A methionine on a helix of the target, a bacterial PemK/MazF family toxin from a type II toxin-antitoxin system, lay at the heart of the site covered by a nanobody.

Target sequence: MYNEIFWAYVNFTNRSDGKRRPVLVIRQTETNYVVYRITTKYDNKSDWIKNKYLKISDWKQAGLQRLYWIDTIRPYNLPIVSTSLNYIGRLSDHDLHELMLIITKQS

Starting nanobody: EVQLVESGGGVVQPGGSLRLSCAASGFTTSIDWMYWYRQAAGIERELIASINSDGRTLYVDSVKGRFTISRDNSENTMYLQMNSLRAEDTGLYYCTASTDPNPLAIAYVKMYWGQGTLVTVSS

The predicted pose of the binder on its target:
Amino acid sequence: MYNEIFWAYVNFTNRSDGKRRPVLVIRQTETNYVVYRITTKYDNKSDWIKNKYLKISDWKQAGLQRLYWIDTIRPYNLPIVSTSLNYIGRLSDHDLHELMLIITKQS
Amino acid sequence: EVQLVESGGGVVQPGGSLRLSCAASGFTTSIDWMYWYRQAAGIERELIASINSDGRTLYVDSVKGRFTISRDNSENTMYLQMNSLRAEDTGLYYCTASTDPNPLAIAYVKMYWGQGTLVTVSS
């Protein structure tokens, strides 16, 4: 499960669009998946925000259909009992190492 | 008490080789991931290589093909074979370890550090 990518329903507002979003699971607690959001929205971000985004360089190997970024600014808790996860793939060794670098710098 | 002891550093010429060792002790459960970091003067500590109990390895691009991480699980000892050394490899090399099978545990577990071993690459 760790460093694995899933489609998840990630709606933190009371909106009913039903849109699924890709997430990276970084750990699981007794009650939550702890995830980073995955997004295509990078180019219009501030330099500070861009420094916290990890480009998924090996997106084909990871099972994604296009280039995405991992938003490492903060993780989110998704309740296990109410979250549906559909497997996409896992990060390459290169992208995993780069994620570990970013996380090390923030801690 | 958890202890990490690095050794094997020294002064070498560009293109030379060194082998670093890391001895880990005092962990209450089996060590899973072991990590090498380096720190050059004025730079934040950089993760350069890691290895788990199954022998899976991860490397930063700048050392790939030149450095090889290995370990002896029976003695909780990890090694870093450094070949084709360059001036930019100069720095203090630290090892650390975790009992968590998740390599991303570095984000949420306490990490223990030794004093490091100094590598100087100079002509």

All structures and outcomes here were computed, and none was measured. Residues are numbered sequentially along each chain, not by an antibody scheme.

That methionine, Met100, was surrounded by the binder's Tyr35 (CDR1), Leu47 (framework), Leu58 (CDR2), and Pro103 and Ile106 (CDR3). Along the same helix, the binder's framework made hydrogen bonds from Tyr37 to Thr104, from the Leu47 and Val60 backbones to His97, and from Asp61 to His94. Binder Arg56 formed a salt bridge with target Asp93, while CDR3 reached target Tyr2 in a loop and Ile26 and Arg27 on a strand.

Round 1 combined Ser30→Gly in CDR1 with Ala107→Gly in CDR3 and was predicted to boost binding. Position 30 had no lasting target contact in either form. Ala107 had rested against target Ile103, which the glycine only grazed. Glycine may have let the loop settle more comfortably, but the contacts did not explain the gain. Both mutations entered the running best.

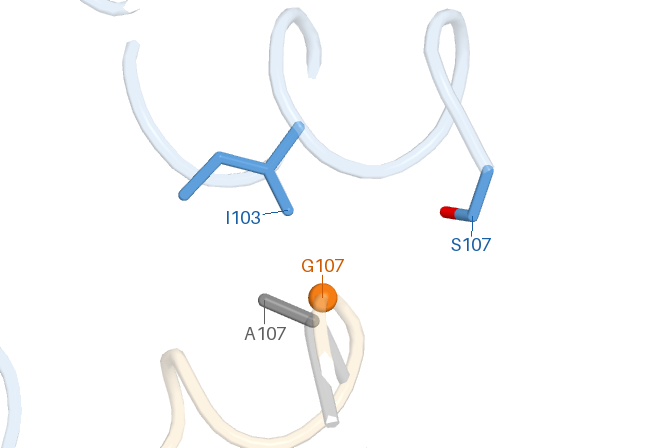
Ala107→Gly beside target Ile103 and Ser107, with the old side chain gray, the new one orange and target residues blue. These views use one predicted model apiece and draw its polar contacts as dashes; only those that persist from model to model count as bonds in the text.

Round 2 tried Asn102→Tyr and Leu104→Gln in CDR3, and the calculation strongly disfavored the pair. Asn102 had leaned on target Tyr2 and hydrogen-bonded to the Ile26 backbone, while Leu104 had nestled among target Ile26, Leu96, Leu99 and Ile103. The variant could not be placed reliably. A polar amide in that greasy patch, or a bulky ring replacing a small hydrogen-bonding group, could have been responsible.

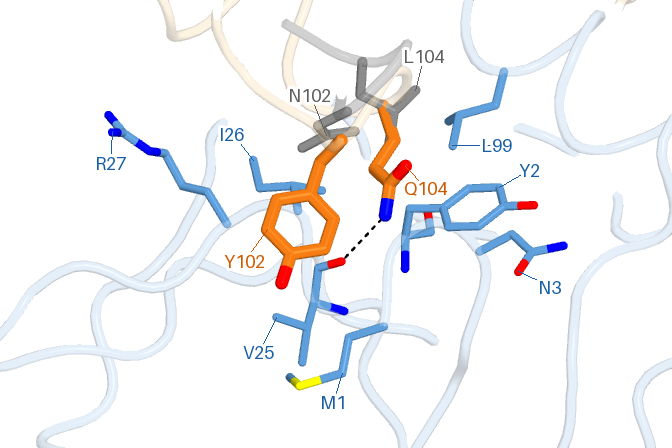
Leu104→Gln and Asn102→Tyr near target Tyr2, Ile26, Arg27 and Leu99.

In round 3, Asn102→Asp with Tyr108→Val, both in CDR3, was predicted to diminish binding greatly. No dependable binding geometry emerged. Aspartate lacks the amide hydrogen that Asn102 may have donated to the target's Ile26 backbone, and valine lacks the ring that Tyr108 had laid against target Arg27.

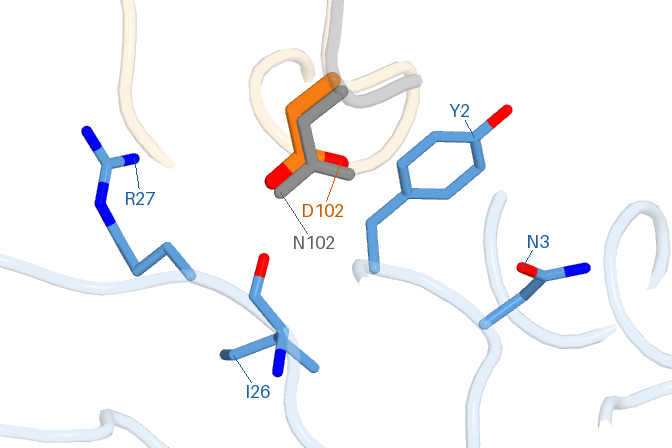
Asn102→Asp with target Tyr2, Asn3, Ile26 and Arg27.

Ser50→Phe and Thr57→Asn, in CDR2, made up round 4, and the variant was expected to be a much weaker binder. Ser50 had only brushed target Met100, whereas phenylalanine pressed on both His97 and Met100. Position 57 lost its faint touch on target Asp93, and binder Leu58 came off Met100. The new ring may have won its contacts by crowding out a neighbor.

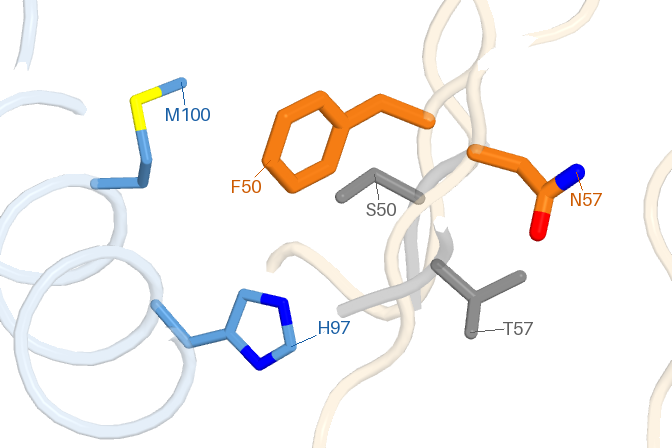
Ser50→Phe and Thr57→Asn with target His97 and Met100.

Round 5 paired Ser50→Tyr with Arg56→Tyr in CDR2 and was predicted to be very harmful. Tyr50 reached target Met100, but binder Leu58 left Leu96 and Met100, and binder Leu47 lost its backbone hydrogen bond to His97. Position 56 gave up the salt bridge to target Asp93 and found no stable partner. Both aromatics at position 50 had thus coincided with Leu58 losing contact, suggesting too little room there.

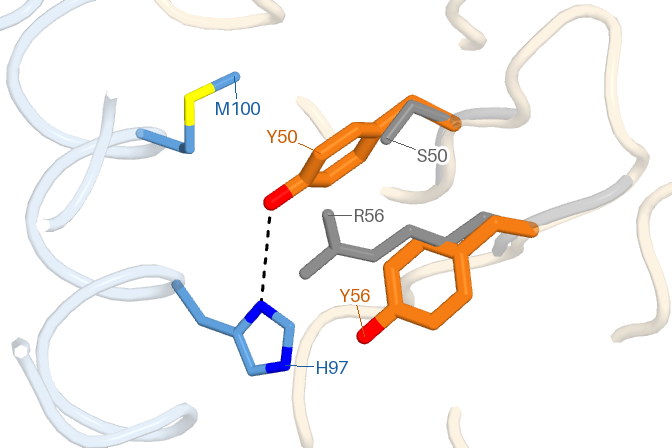
Arg56→Tyr and Ser50→Tyr with target His97 and Met100, the old binder laid onto the new pose.

Round 6, Ser53→Asn in CDR2 plus Ile106→Pro in CDR3, left the nanobody less likely to bind, by the model. Position 53 stayed out of steady contact, while position 106 moved from target Met100 to Ile26 and Pro75. The binder gained packing from Trp33 to Met100 and Leu47 to Leu101, plus a salt bridge from Glu44 to Lys105. It lost Tyr37's packing against Thr104 and Val60's hydrogen bond to His97. Proline's rigid backbone may have shifted the whole fit.

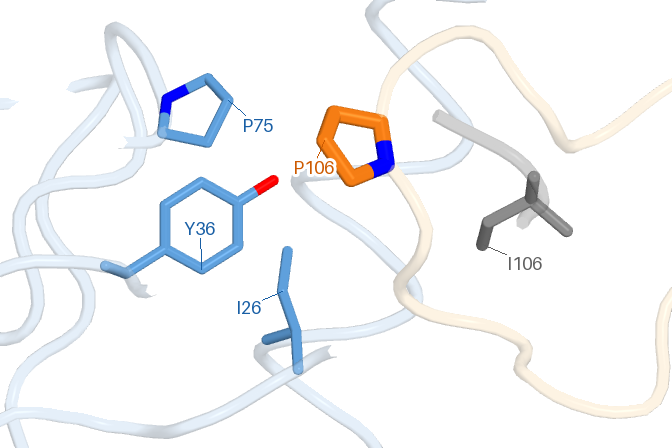
Ile106→Pro with target Ile26, Tyr36 and Pro75, the old binder laid onto the new pose.

Round 7 brought Leu58→Lys in CDR2 and Tyr108→His in CDR3, which were heavily disfavored by the calculation. Leu58 had lain across target Asp93, Leu96 and Met100, and Tyr108 against Arg27, but the variant's placement was uncertain. Although lysine might pair with Asp93, its charge probably suited the two nonpolar neighbors poorly. Histidine also offered Arg27 a smaller ring.

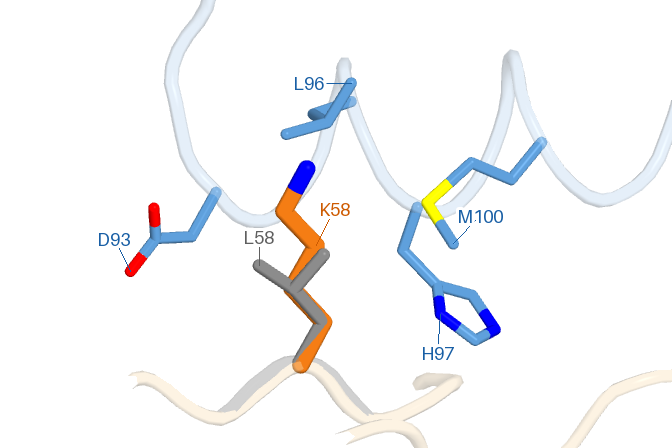
Leu58→Lys with target Asp93, Leu96, His97 and Met100, the variant laid onto the earlier pose.

In round 8, Gly107→Ala and Met111→Tyr in CDR3 were predicted to diminish binding. Alanine restored the packing against target Ile103, position 111 made no regular contact before or after, and binder Tyr37 stopped packing against target Thr104. This agreed with round 1 in pointing toward glycine at 107, though neither round isolated it.

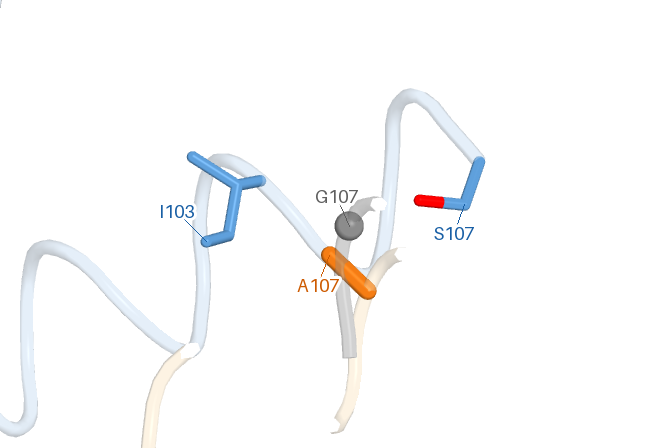
Gly107→Ala beside target Ile103 and Ser107.

Round 9 made a single CDR3 mutation, Tyr108→Trp, and was expected to give a stronger binder. Both rings lay against target Arg27. The broader indole plausibly covered more of the arginine, whose flat, positive group interacts well with electron-rich rings. Trp108 joined the running best.

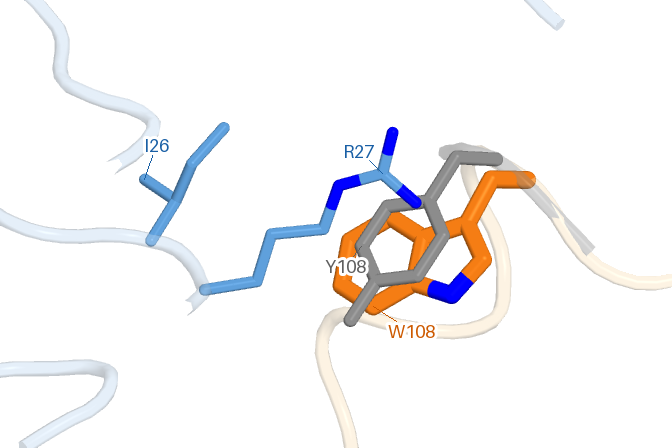
Tyr108→Trp beside target Ile26 and Arg27.

Tyr35→Ile in CDR1 and Arg56→Glu in CDR2, in round 10, were predicted to diminish binding sharply. Isoleucine scarcely reached target Met100, where the tyrosine had packed. Glutamate lost the salt bridge to target Asp93 and may have been repelled by it. Binder Leu58 also left Met100, and Val60 lost its bond to His97. New packing from binder Ile106 to Ile103 and Trp108 to Ile26 evidently did not compensate.

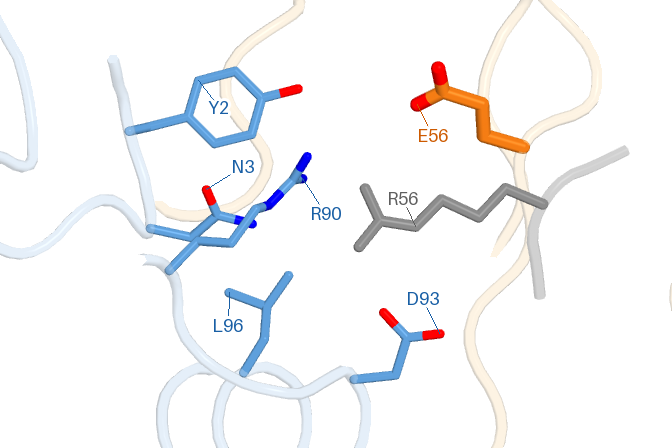
Arg56→Glu with target Arg90, Asp93 and Leu96.

Round 11 combined Ile106→Pro and Trp108→Tyr in CDR3 and was predicted to be harmful. Position 106 traded its hold on target Met100 for a glancing touch on target Tyr36, and position 108 no longer held Arg27. Either loss could have mattered.

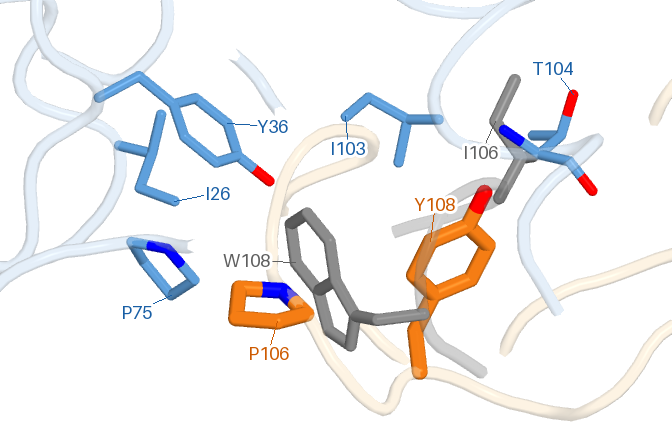
Ile106→Pro and Trp108→Tyr with target Ile26, Tyr36, Pro75 and Ile103, the old binder laid onto the new pose.

With Tyr59→Met in CDR2 and Pro103→Gln in CDR3, the round 12 variant was far less likely to bind, by the model. Tyr59 had merely skimmed target His97, whereas Pro103 had sat against Tyr2 and Met100. The variant found no trustworthy placement. Glutamine may have removed both a compact nonpolar surface and a restraint on the loop.

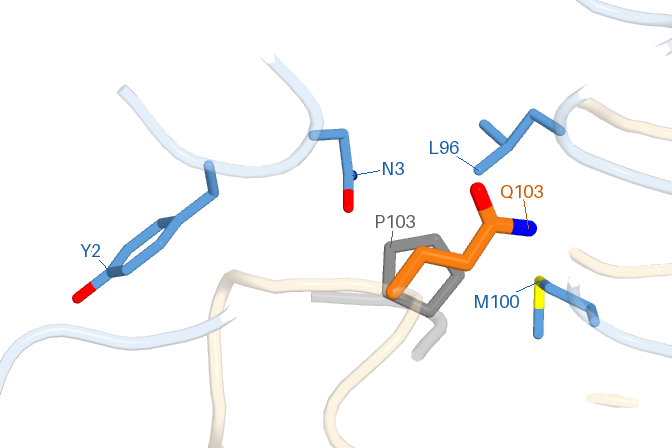
Pro103→Gln with target Tyr2, Asn3, Leu96 and Met100.

Round 13 introduced Leu104→Ile and Ile106→Glu in CDR3, and a far weaker binder was expected. In the running best, Leu104 touched target Tyr2, Ile26, Leu96, Leu99, Met100 and Ile103, and Ile106 touched Met100. The new complex was too uncertain to read. Isoleucine branches closer to the backbone and may have fitted poorly, while glutamate would have brought charge to a nonpolar surface.

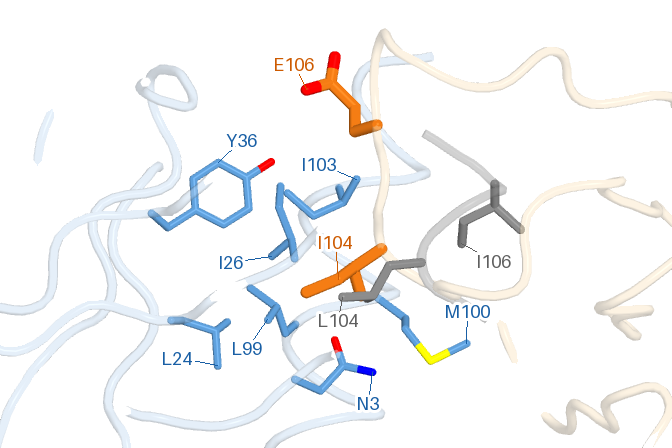
Leu104→Ile and Ile106→Glu with target Ile26, Leu99, Met100 and Ile103.

Round 14 paired Arg56→Tyr in CDR2 with Pro101→Lys in CDR3 and was predicted to be helpful. Arg56 had bridged to target Asp93 but also sat near the like charge of target Arg90. Tyrosine both hydrogen-bonded to Asp93 and packed against it, presumably without that repulsion. Position 101 only brushed target Tyr2 in either form. Tyr56 had made no such contacts in round 5, perhaps because Tyr50 disturbed the fit. Both mutations were carried into the running best, their separate shares unknown.

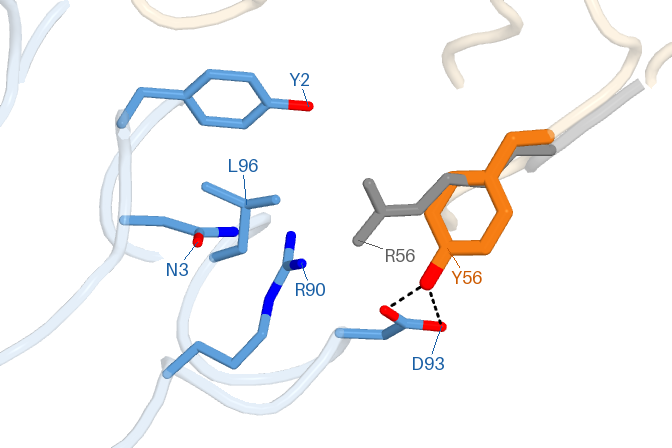
Arg56→Tyr with target Arg90, Asp93 and Leu96.

Round 15 applied Ile106→Pro and Trp108→Tyr to this new background, and the calculation strongly disfavored them. Position 106 left target Met100 for Pro75, while Tyr108 kept contact with Arg27. Binder Leu58 gained target His97, but Tyr37 lost its packing against Thr104. In every variant with Pro106, that position had let go of Met100.

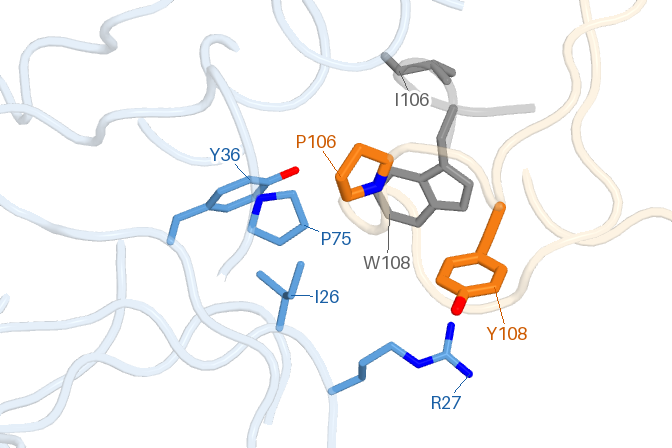
Ile106→Pro and Trp108→Tyr with target Ile26, Arg27, Tyr36 and Pro75, the old binder laid onto the new pose.

In round 16, Tyr59→Phe in CDR2 and Pro103→Asn in CDR3 were predicted to be severely harmful. As in round 12, no reliable complex resulted. Position 59, at the fringe of target His97, lost only a hydroxyl, so removing the proline from target Tyr2 and Met100 seemed the likelier cause, though it was never tested alone.

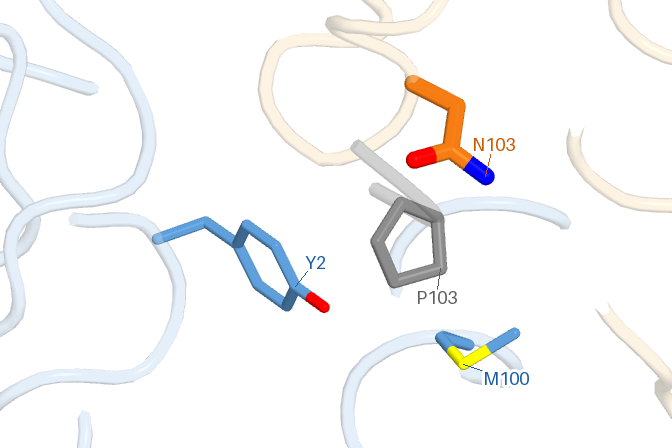
Pro103→Asn with target Tyr2 and Met100, the variant laid onto the earlier pose.

Round 17 tried Trp33→Val in CDR1 and Trp108→Glu in CDR3, making binding much less likely, by the model. Trp33 had lightly touched target Tyr2, and Trp108 had covered Arg27. The variant could not be positioned with confidence. An opposite charge may have been a poor substitute for a ring at Arg27, or Trp33 may have supported the neighboring loops.

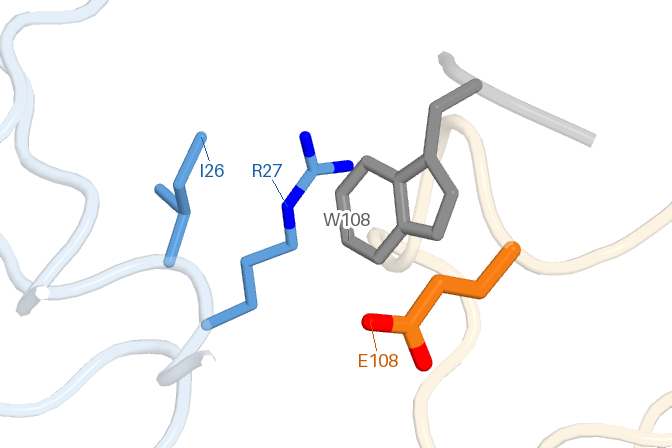
Trp108→Glu with target Ile26 and Arg27, the variant laid onto the earlier pose.

The overall best was the round 14 design, carrying Ser30→Gly, Arg56→Tyr, Pro101→Lys, Ala107→Gly and Tyr108→Trp. It was expected to be a much stronger binder than the starting nanobody.

Final sequence: EVQLVESGGGVVQPGGSLRLSCAASGFTTGIDWMYWYRQAAGIERELIASINSDGYTLYVDSVKGRFTISRDNSENTMYLQMNSLRAEDTGLYYCTASTDKNPLAIGWVKMYWGQGTLVTVSS

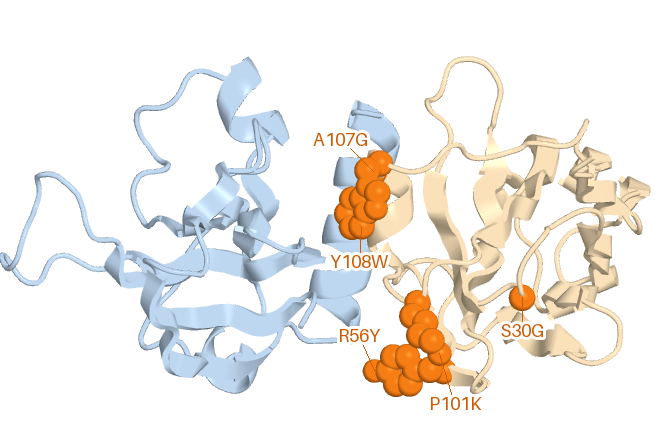
The whole final complex, with the target pale blue, the binder pale orange and side chains that differ from the start as orange spheres.

For this target, the predictions favored a binder that enclosed Met100 with the largely nonpolar Tyr35, Leu47, Leu58, Pro103 and Ile106, and set Leu104 in the hydrophobic patch between helix and strand. Around that core, they favored keeping hydrogen bonds from the framework to target His94, His97 and Thr104, and from binder Asn102 to the Ile26 backbone. The target's charged residues were best met by neutral aromatics: tryptophan at 108 against Arg27, the only gain isolated, and tyrosine at 56 against Asp93. Glycine appeared preferable at 107. On the evidence of paired mutations, the predictions argued against large rings at binder position 50, negative charge at 56, proline at 106, replacing Asn102, shrinking 35 or 108, and polar or charged side chains at 58, 103, 104 or 106.